# Recognition of a metal-sensing repressor by a helical minibinder

The target is a metal-sensing transcriptional repressor from Eubacteriales.

Target sequence: MSEPCRCFNEGGRRKTRREPRTKKLLLNRLKRIEGQLHGLVRMLEEDAYCNDILIQSAAVSAAIRAFNKELLDEHIRGCVAGDIKNGRDEIFDELSETLRMLIR

Starting minibinder: SGSDRELARLLRERAQQAIREGNALRVAQVLASLVVAGLEDAAREMAERAIERGVLTESSLSEFDSFGQDETKEMVKQALQRAMEEAERAAQ

Predicted starting complex, target first:
Amino acid sequence: MSEPCRCFNEGGRRKTRREPRTKKLLLNRLKRIEGQLHGLVRMLEEDAYCNDILIQSAAVSAAIRAFNKELLDEHIRGCVAGDIKNGRDEIFDELSETLRMLIR
Amino acid sequence: SGSDRELARLLRERAQQAIREGNALRVAQVLASLVVAGLEDAAREMAERAIERGVLTESSLSEFDSFGQDETKEMVKQALQRAMEEAERAAQ
């Protein structure tokens, strides 16, 4: 029986095993962002009005932040919670570093 | 939800432990985790307890700047203000 989220080592890298439905939802968010980025490329190639490009760029930034929030929520519920249960409280130091980089 | 309650329980336990140890940095870290996970009621409860025990004070607010956690900082600031107002009423 699989757990919702697990961190493990493979090939010298830490990895996270995710429930397939959760992974699909996260990938779909990234695919939408990828499409938005392709749209920005086309707007610039076609000399779109600078303000229109900036508005779309702001929308992409917001979409990335929304993706980050979902990924952080999953991380806390899975890997962080798992480390806490195993007495690895240093995970809190790692998490605070990540939050400092992402939420500012 | 049931998973929200379990996560809140685990994080509340760690907050309570940090409060007993007087570890303001760990309290701030656990509060930030609760807020990011959307468990704001549990975060408020633990902040209030940490303030009551003197572990979080006005000088603790700078800890949240190092996390980039304006939302968590504002919650703690409001809890500090409520605690001061409550102490004033009790003293009348």
């Amino acid at each position: 029986m699989s757990e919702p989220c697990r961190c493990f080592n493979e090939g010298g890298r830490r990895k996270t095993r995710r429930e397939p439905r959760t992974k699909k939802l996260l990938l779909n968010r990234l695919k939408r962002i990828e499409g938005q980025l392709h749209g920005l490329v086309r707007m610039l190639e076609e000399d779109a009005y600078c303000n229109d490009i900036l508005i779309q760029s702001a929308a992409v930034s917001a979409a990335i932040r929304a993706f980050n929030k979902e990924l952080l929520d999953e991380h806390i519920r899975g890997c962080v919670a798992g480390d806490i249960k195993n007495g690895r409280d240093e995970i809190f130091d790692e998490l605070s570093e990540t939050l400092r980089m992402l939420i500012r | 939800s049931g998973s929200d309650r379990e996560l809140a329980r685990l994080l509340r336990e760690r907050a309570q432990q940090a409060i007993r140890e007087g570890n303001a940095l760990r309290v701030a870290q656990v509060l930030a985790s609760l807020v990011v996970a959307g468990l704001e009621d549990a975060a408020r409860e633990m902040a209030e307890r940490a303030i009551e025990r003197g572990v979080l004070t006005e000088s603790s607010l700078s800890e949240f700047d190092s996390f980039g956690q304006d939302e968590t900082k504002e919650m703690v600031k409001q809890a500090l203000q409520r605690a001061m107002e409550e102490a004033e009423r009790a003293a009348q």

All structures and binding outcomes here are computational estimates, and none has been measured.

## The second helix beside target Arg77

Round 1 makes the edit A37S, and predicted binding is essentially unchanged. Ala37, in the binder's second helix, forms a hydrogen bond through its backbone to target Arg77. Serine keeps this bond and brings a hydroxyl group that adds another to target Asp73, while binder Phe67 comes to lie against target Arg100. A hydrogen bond often only replaces one made with water, which may be why there is no net gain. The starting design remains the reference, the best design so far, on which the next edits are made.

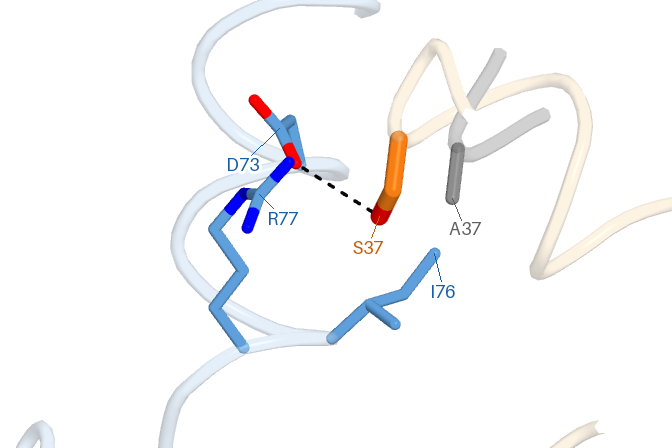
A37S beside target Asp73, Ile76 and Arg77, with the old side chain in gray, the new one in orange and the target residues in blue. Throughout, dashed lines are the polar contacts of just the one model drawn; some don't hold up in repeat predictions, and the text doesn't count them.

## The charged residues of the first two helices

Round 2 combines D4E, R26K and A37G, and predicted binding is greatly reduced. In the reference, Asp4 of the binder's first helix forms a salt bridge with target Arg77. Arg26 of its second helix pairs with target Asp89 and Asp93 and rests on Phe92. The variant cannot be placed reliably on the target, so its contacts are unknown. Both charges survive, but glutamate reaches farther than aspartate, lysine lacks arginine's flat guanidinium group, and glycine tends to loosen a helix. Any of these could contribute.

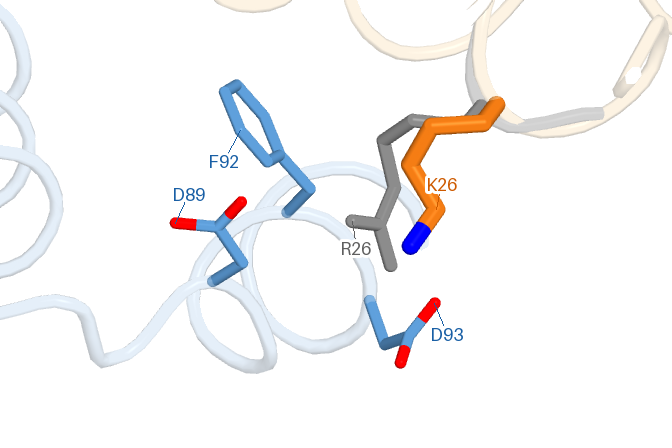
R26K, overlaid on the reference pose, with target Asp89, Phe92 and Asp93.

With D4Y and R14I in round 3, predicted binding is sharply reduced. Arg14, in the binder's first helix, pairs with target Asp89, lies along Ile84 and Phe92, and donates a hydrogen bond to the Ile84 backbone. Isoleucine could supply only the nonpolar part of this, and tyrosine at position 4 has no charge to offer target Arg77. The loss of ion pairs is a plausible cause, although no dependable complex emerges to confirm it.

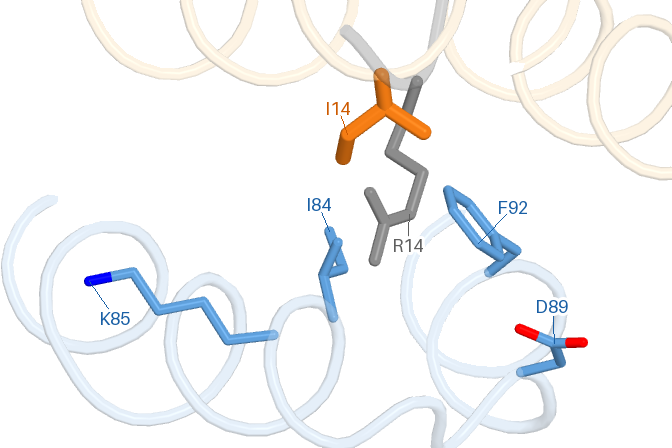
R14I with target Ile84, Lys85, Asp89 and Phe92.

## Side chains over target Phe92, Ser96 and Ile76

Round 4 introduces V30F and F67K, which leave predicted binding much reduced. In the reference, Val30 of the binder's second helix sits against target Phe92, and its loop residue Phe67 covers target Ser96. How the variant docks is uncertain. Phenylalanine may be too large for the valine's space, while lysine removes an aromatic surface and brings positive charge near target Arg100.

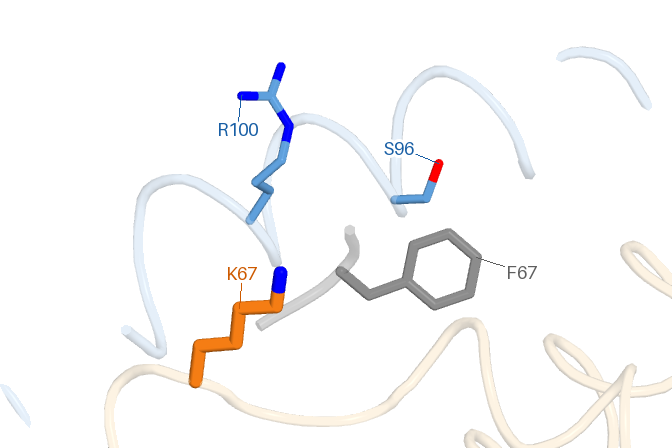
F67K, superimposed on the reference pose, near target Ser96 and Arg100.

The edits of round 5 are L7P and R26D, and predicted binding is greatly reduced. Leu7, in the binder's first helix, nestles against target Ile76 and Arg77. Proline offers less nonpolar surface and interrupts helical hydrogen bonding. Aspartate at position 26 reverses the charge facing target Asp89 and Asp93. Either edit could explain why no convincing binding mode is found.

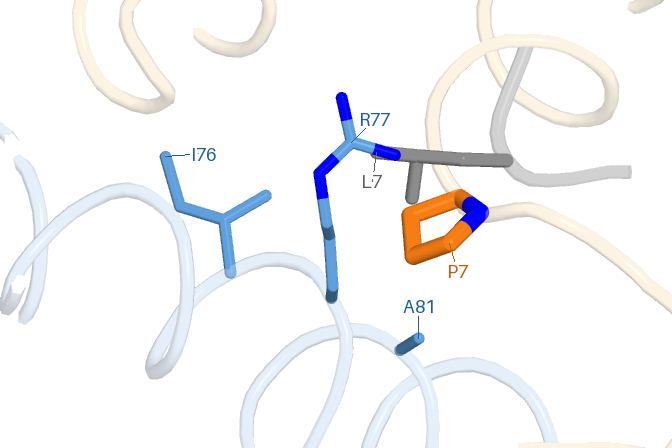
L7P, laid over the reference pose, with target Ile76, Arg77 and Ala81.

## The loop facing the target's C-terminal end

Round 6 pairs F67Y with G68R, and predicted binding is reduced. In the reference loop, Phe67 meets target Ser96 and Gly68 just grazes target Ile103. The variant's placement is too uncertain to assign contacts. The added hydroxyl and charge may suit the nonpolar surface around target Leu99 and Ile103 poorly, and target Arg104 could repel the new arginine.

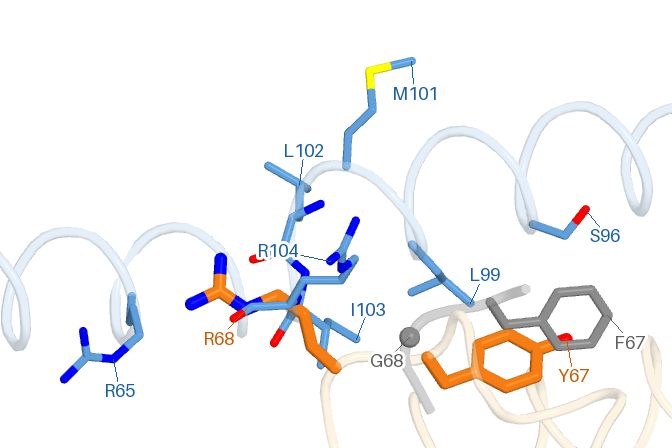
F67Y and G68R, overlaid on the reference pose, with target residues including Ser96, Leu99, Ile103 and Arg104.

After E21R, S59G and Q69D in round 7, predicted binding is about unchanged. Binder positions 21 and 59, in the first and fourth helices, make no lasting contact with the target before or after. In the loop, Gln69 brushes target Leu99, whereas Asp69 rests on Ile103, and binder Ser66 gains contact with target Arg100. These shifts bring no evident advantage, and the starting design is still the reference.

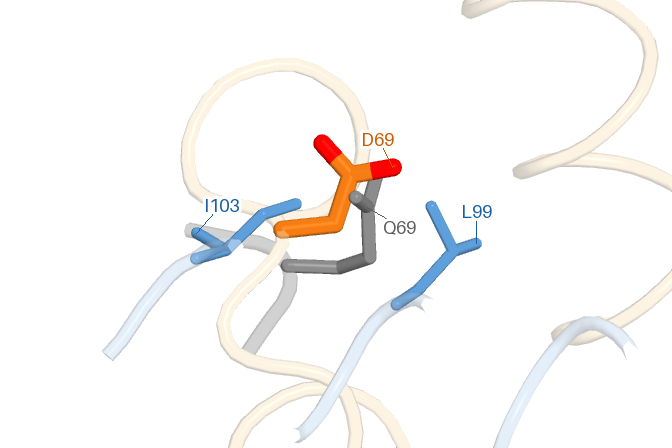
Q69D beside target Leu99 and Ile103.

## The nonpolar patch between target Ile76 and Leu95

Round 8 brings together S33M, A37S and K77E, and predicted binding is improved. Ser33, in the binder's second helix, scarcely reaches target Ile76, Phe92 and Leu95. The longer, flexible methionine packs against these and also against Val80 and Ile84. Binder Ser37 again bonds to target Asp73, while binder position 77, in the fifth helix, has no steady contact as lysine or glutamate.

Neighbouring contacts adjust. Binder Ser3 gains a hydrogen bond to target Arg77, and binder Leu10 spreads onto target Ala81 and Ile84. In exchange, binder Leu11 leaves target Phe92, binder Arg14 loses its bond to the target Ile84 backbone, and binder Arg26 parts from target Asp93.

Burial of the nonpolar patch by Met33 is the likeliest explanation, since A37S alone makes no difference, but no variant isolates it. All three edits pass into the new reference.

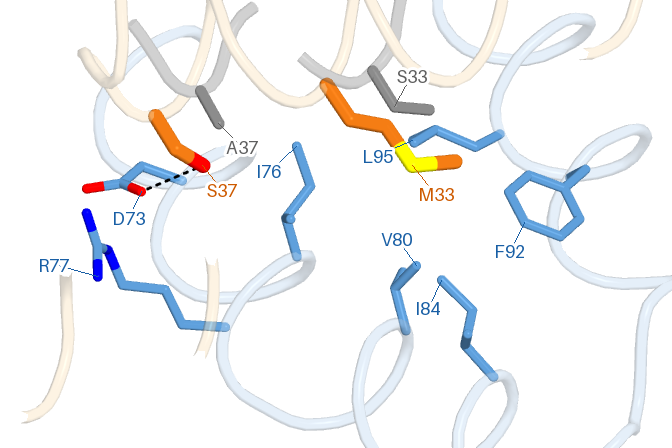
S33M and A37S with target Asp73, Ile76, Arg77, Val80, Ile84, Phe92 and Leu95.

## The helices behind the interface

Round 9 makes the single edit E48R, and predicted binding is reduced. Neither side chain at this position in the binder's third helix engages the target steadily. Even so, binder Ser3 loses its hydrogen bond to target Arg77, and binder Leu7 and Phe67 come away from target Ile76 and Ser96, respectively. The effect appears indirect, by a route the contacts do not reveal, and the edit is set aside.

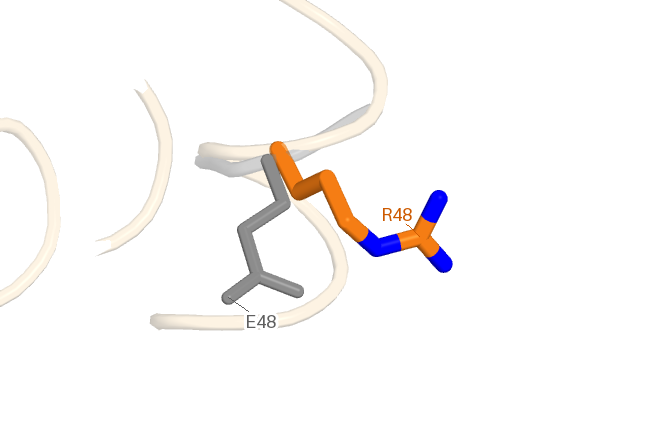
E48R on the binder, with no target residue close enough to draw.

Round 10, with E40M, D70E and E85D, leaves predicted binding effectively unchanged. Position 40 lies in the binder's third helix, and positions 70 and 85 in its fifth. None holds a contact with the target in either form, which fits the neutral outcome. The round 8 design remains the reference.

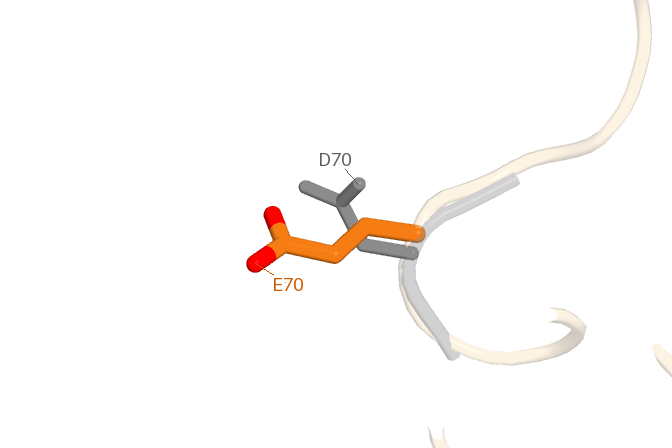
D70E on the binder, with no target residue near enough to show.

## The first two helices and the loop

Round 11 applies L10Y, R26F and F67H, and predicted binding is strongly reduced. In the reference, Leu10 of the binder's first helix fits against target Ala81, Ile84 and Lys85. Binder Arg26 pairs with target Asp89 and leans on Phe92, and binder Phe67 covers target Ser96. No trustworthy arrangement is found for the variant. Tyrosine may crowd the leucine's site, phenylalanine cannot form the salt bridge, and histidine is smaller and more polar than the ring it replaces. Their effects cannot be separated.

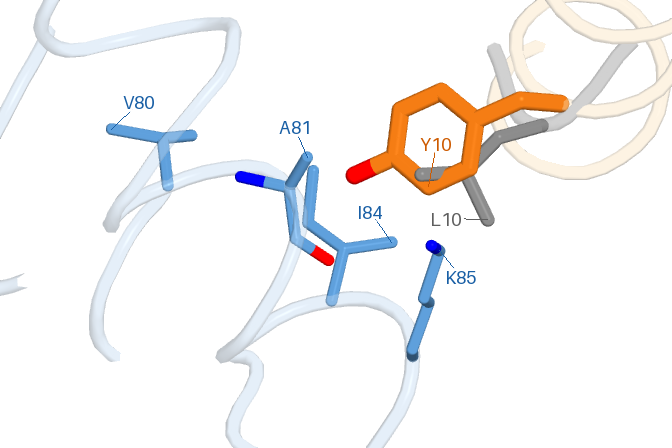
L10Y, superimposed on the reference pose, with target Val80, Ala81, Ile84 and Lys85.

In round 12 the edit is G68W, and predicted binding is improved. Despite its size, the tryptophan only skims target Ile103, as the glycine does. The gains fall on its neighbours in the binder loop: Ser66 forms a hydrogen bond with target Arg100, and both Ser66 and Phe67 pack against that arginine. Replacing a flexible glycine may favor a loop shape that presents these residues better. The variant becomes the reference.

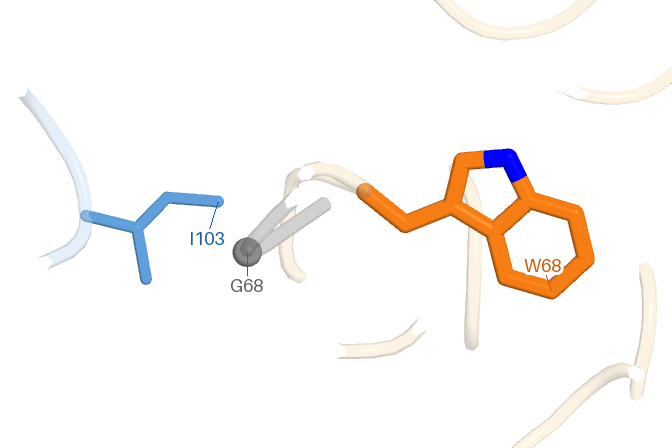
G68W beside target Ile103.

Round 13 combines L7F and R26K, and predicted binding is greatly reduced. Binder Phe7 keeps the leucine's contacts with target Ile76 and Arg77 and adds Ala81. Binder Lys26, like the arginine, pairs with target Asp89 and touches Phe92. What disappears is the hydrogen bond from binder Ser3 to target Arg77, perhaps because the larger ring nudges the first helix. So modest a change in contacts does not explain so large a loss, and either edit may be responsible.

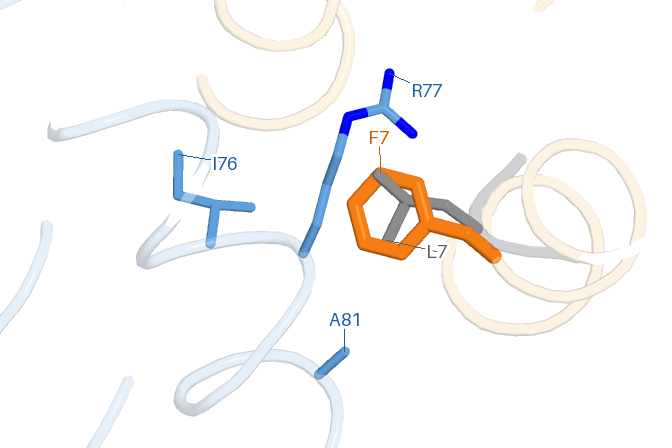
L7F with target Ile76, Arg77 and Ala81.

With L10E and S66E in round 14, predicted binding is reduced. Binder Glu10 still touches target Lys85 but gives up the leucine's contacts with Ala81 and Ile84. Binder Glu66 stays against target Arg100 without the serine's hydrogen bond. Each glutamate lies beside a positive residue, yet neither forms a salt bridge, so the lost interactions appear to go uncompensated. Neither edit is kept.

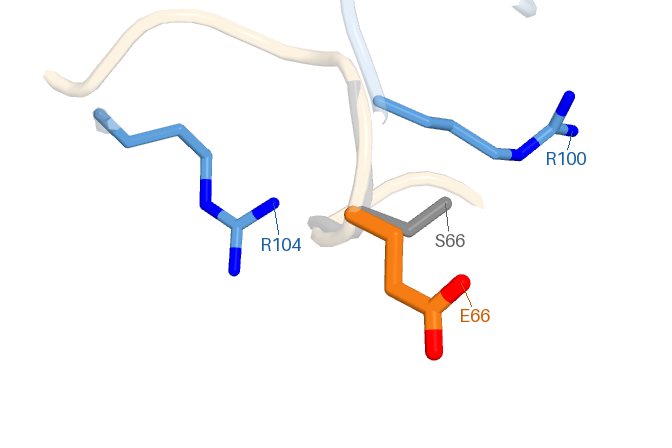
S66E near target Arg100 and Arg104.

## The outer helices and the binder's N-terminus

Round 15 pairs E48R with D70E, and predicted binding is improved. Neither binder position has a persistent contact with the target before or after, so the contacts offer no explanation. E48R alone reduces predicted binding in round 9, and D70E belongs to a neutral set in round 10. The difference may come from their combination or from the presence of Trp68. Both edits are carried into the new reference.

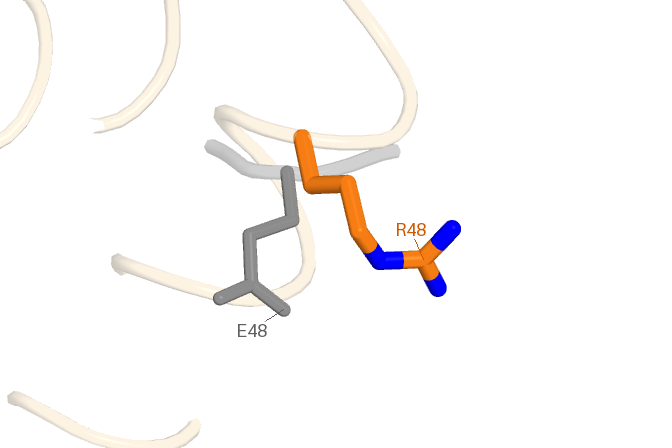
E48R in close-up, with no target residue within drawing range.

Round 16 introduces S3E and D41E, and predicted binding is sharply reduced. Ser3, at the start of the binder's first helix, forms a hydrogen bond with target Arg77, which Glu3 hardly touches despite its complementary charge. Position 41, in the third helix, has no steady target contact either way. The binder loop also shifts: Asp65 pairs with target Arg100 as Ser66 stops packing there, Phe67 moves from target Ser96 to Ile103, and Trp68 settles on Ser96. The lost hydrogen bond and the rearranged loop may both contribute, and the reference stays as it is.

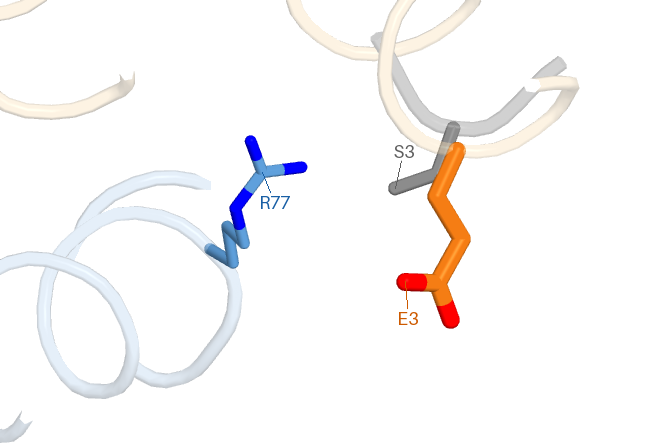
S3E beside target Arg77.

## The interface as a whole

The best design is that of round 15, which carries S33M, A37S, E48R, G68W, D70E and K77E. Its predicted binding is greatly improved over the start, and its interface is modelled with confidence.

Final sequence: SGSDRELARLLRERAQQAIREGNALRVAQVLAMLVVSGLEDAAREMARRAIERGVLTESSLSEFDSFWQEETKEMVEQALQRAMEEAERAAQ

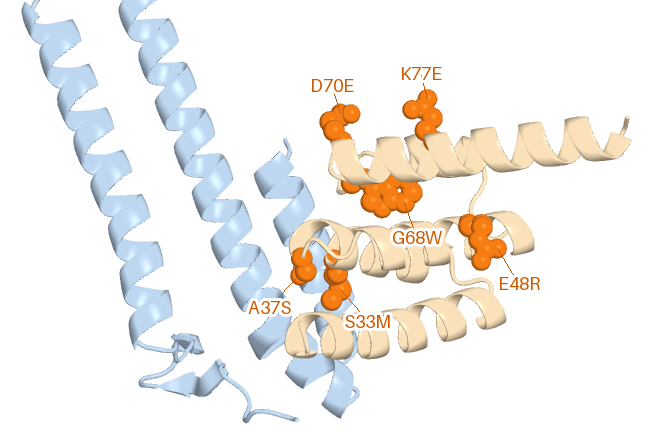
The final complex, with the target in pale blue, the binder in pale orange and the side chains that differ from the start as orange spheres.

The predictions favor a binder that covers the target's nonpolar patch of Ile76, Val80, Ile84, Phe92 and Leu95 with aliphatic side chains. Binder Met33 spans the patch, flanked by Leu7, Leu10, Val30 and Val36. Every variant with an aromatic residue at position 7, 10 or 30 has much lower predicted binding, although each carries other edits too.

Around this patch, the favored binder complements the target's polar groups. Its short Ser3 and Asp4 side chains meet target Arg77, its Glu6 meets target Lys85, and its Arg14 and Arg26 pair with target Asp89 while lying on Phe92. Binder Gln29 bonds to target Asp93 and Ser96, and either alanine or serine serves at position 37. In the loop, the predictions favor Asp65 opposite target Arg104, a small Ser66 against target Arg100, and an aromatic Phe67 over target Ser96, Leu99 and Arg100, with tryptophan at position 68.

Judging mostly from combined edits, the changes to avoid are replacing Asp4, Arg14, Arg26 or Phe67, even with similar residues, putting proline or glycine into the contacting helices, and placing glutamate at position 3, 10 or 66 merely because a positive target residue is near. Edits away from the interface can move predicted binding in either direction and need to be judged in the design that will carry them.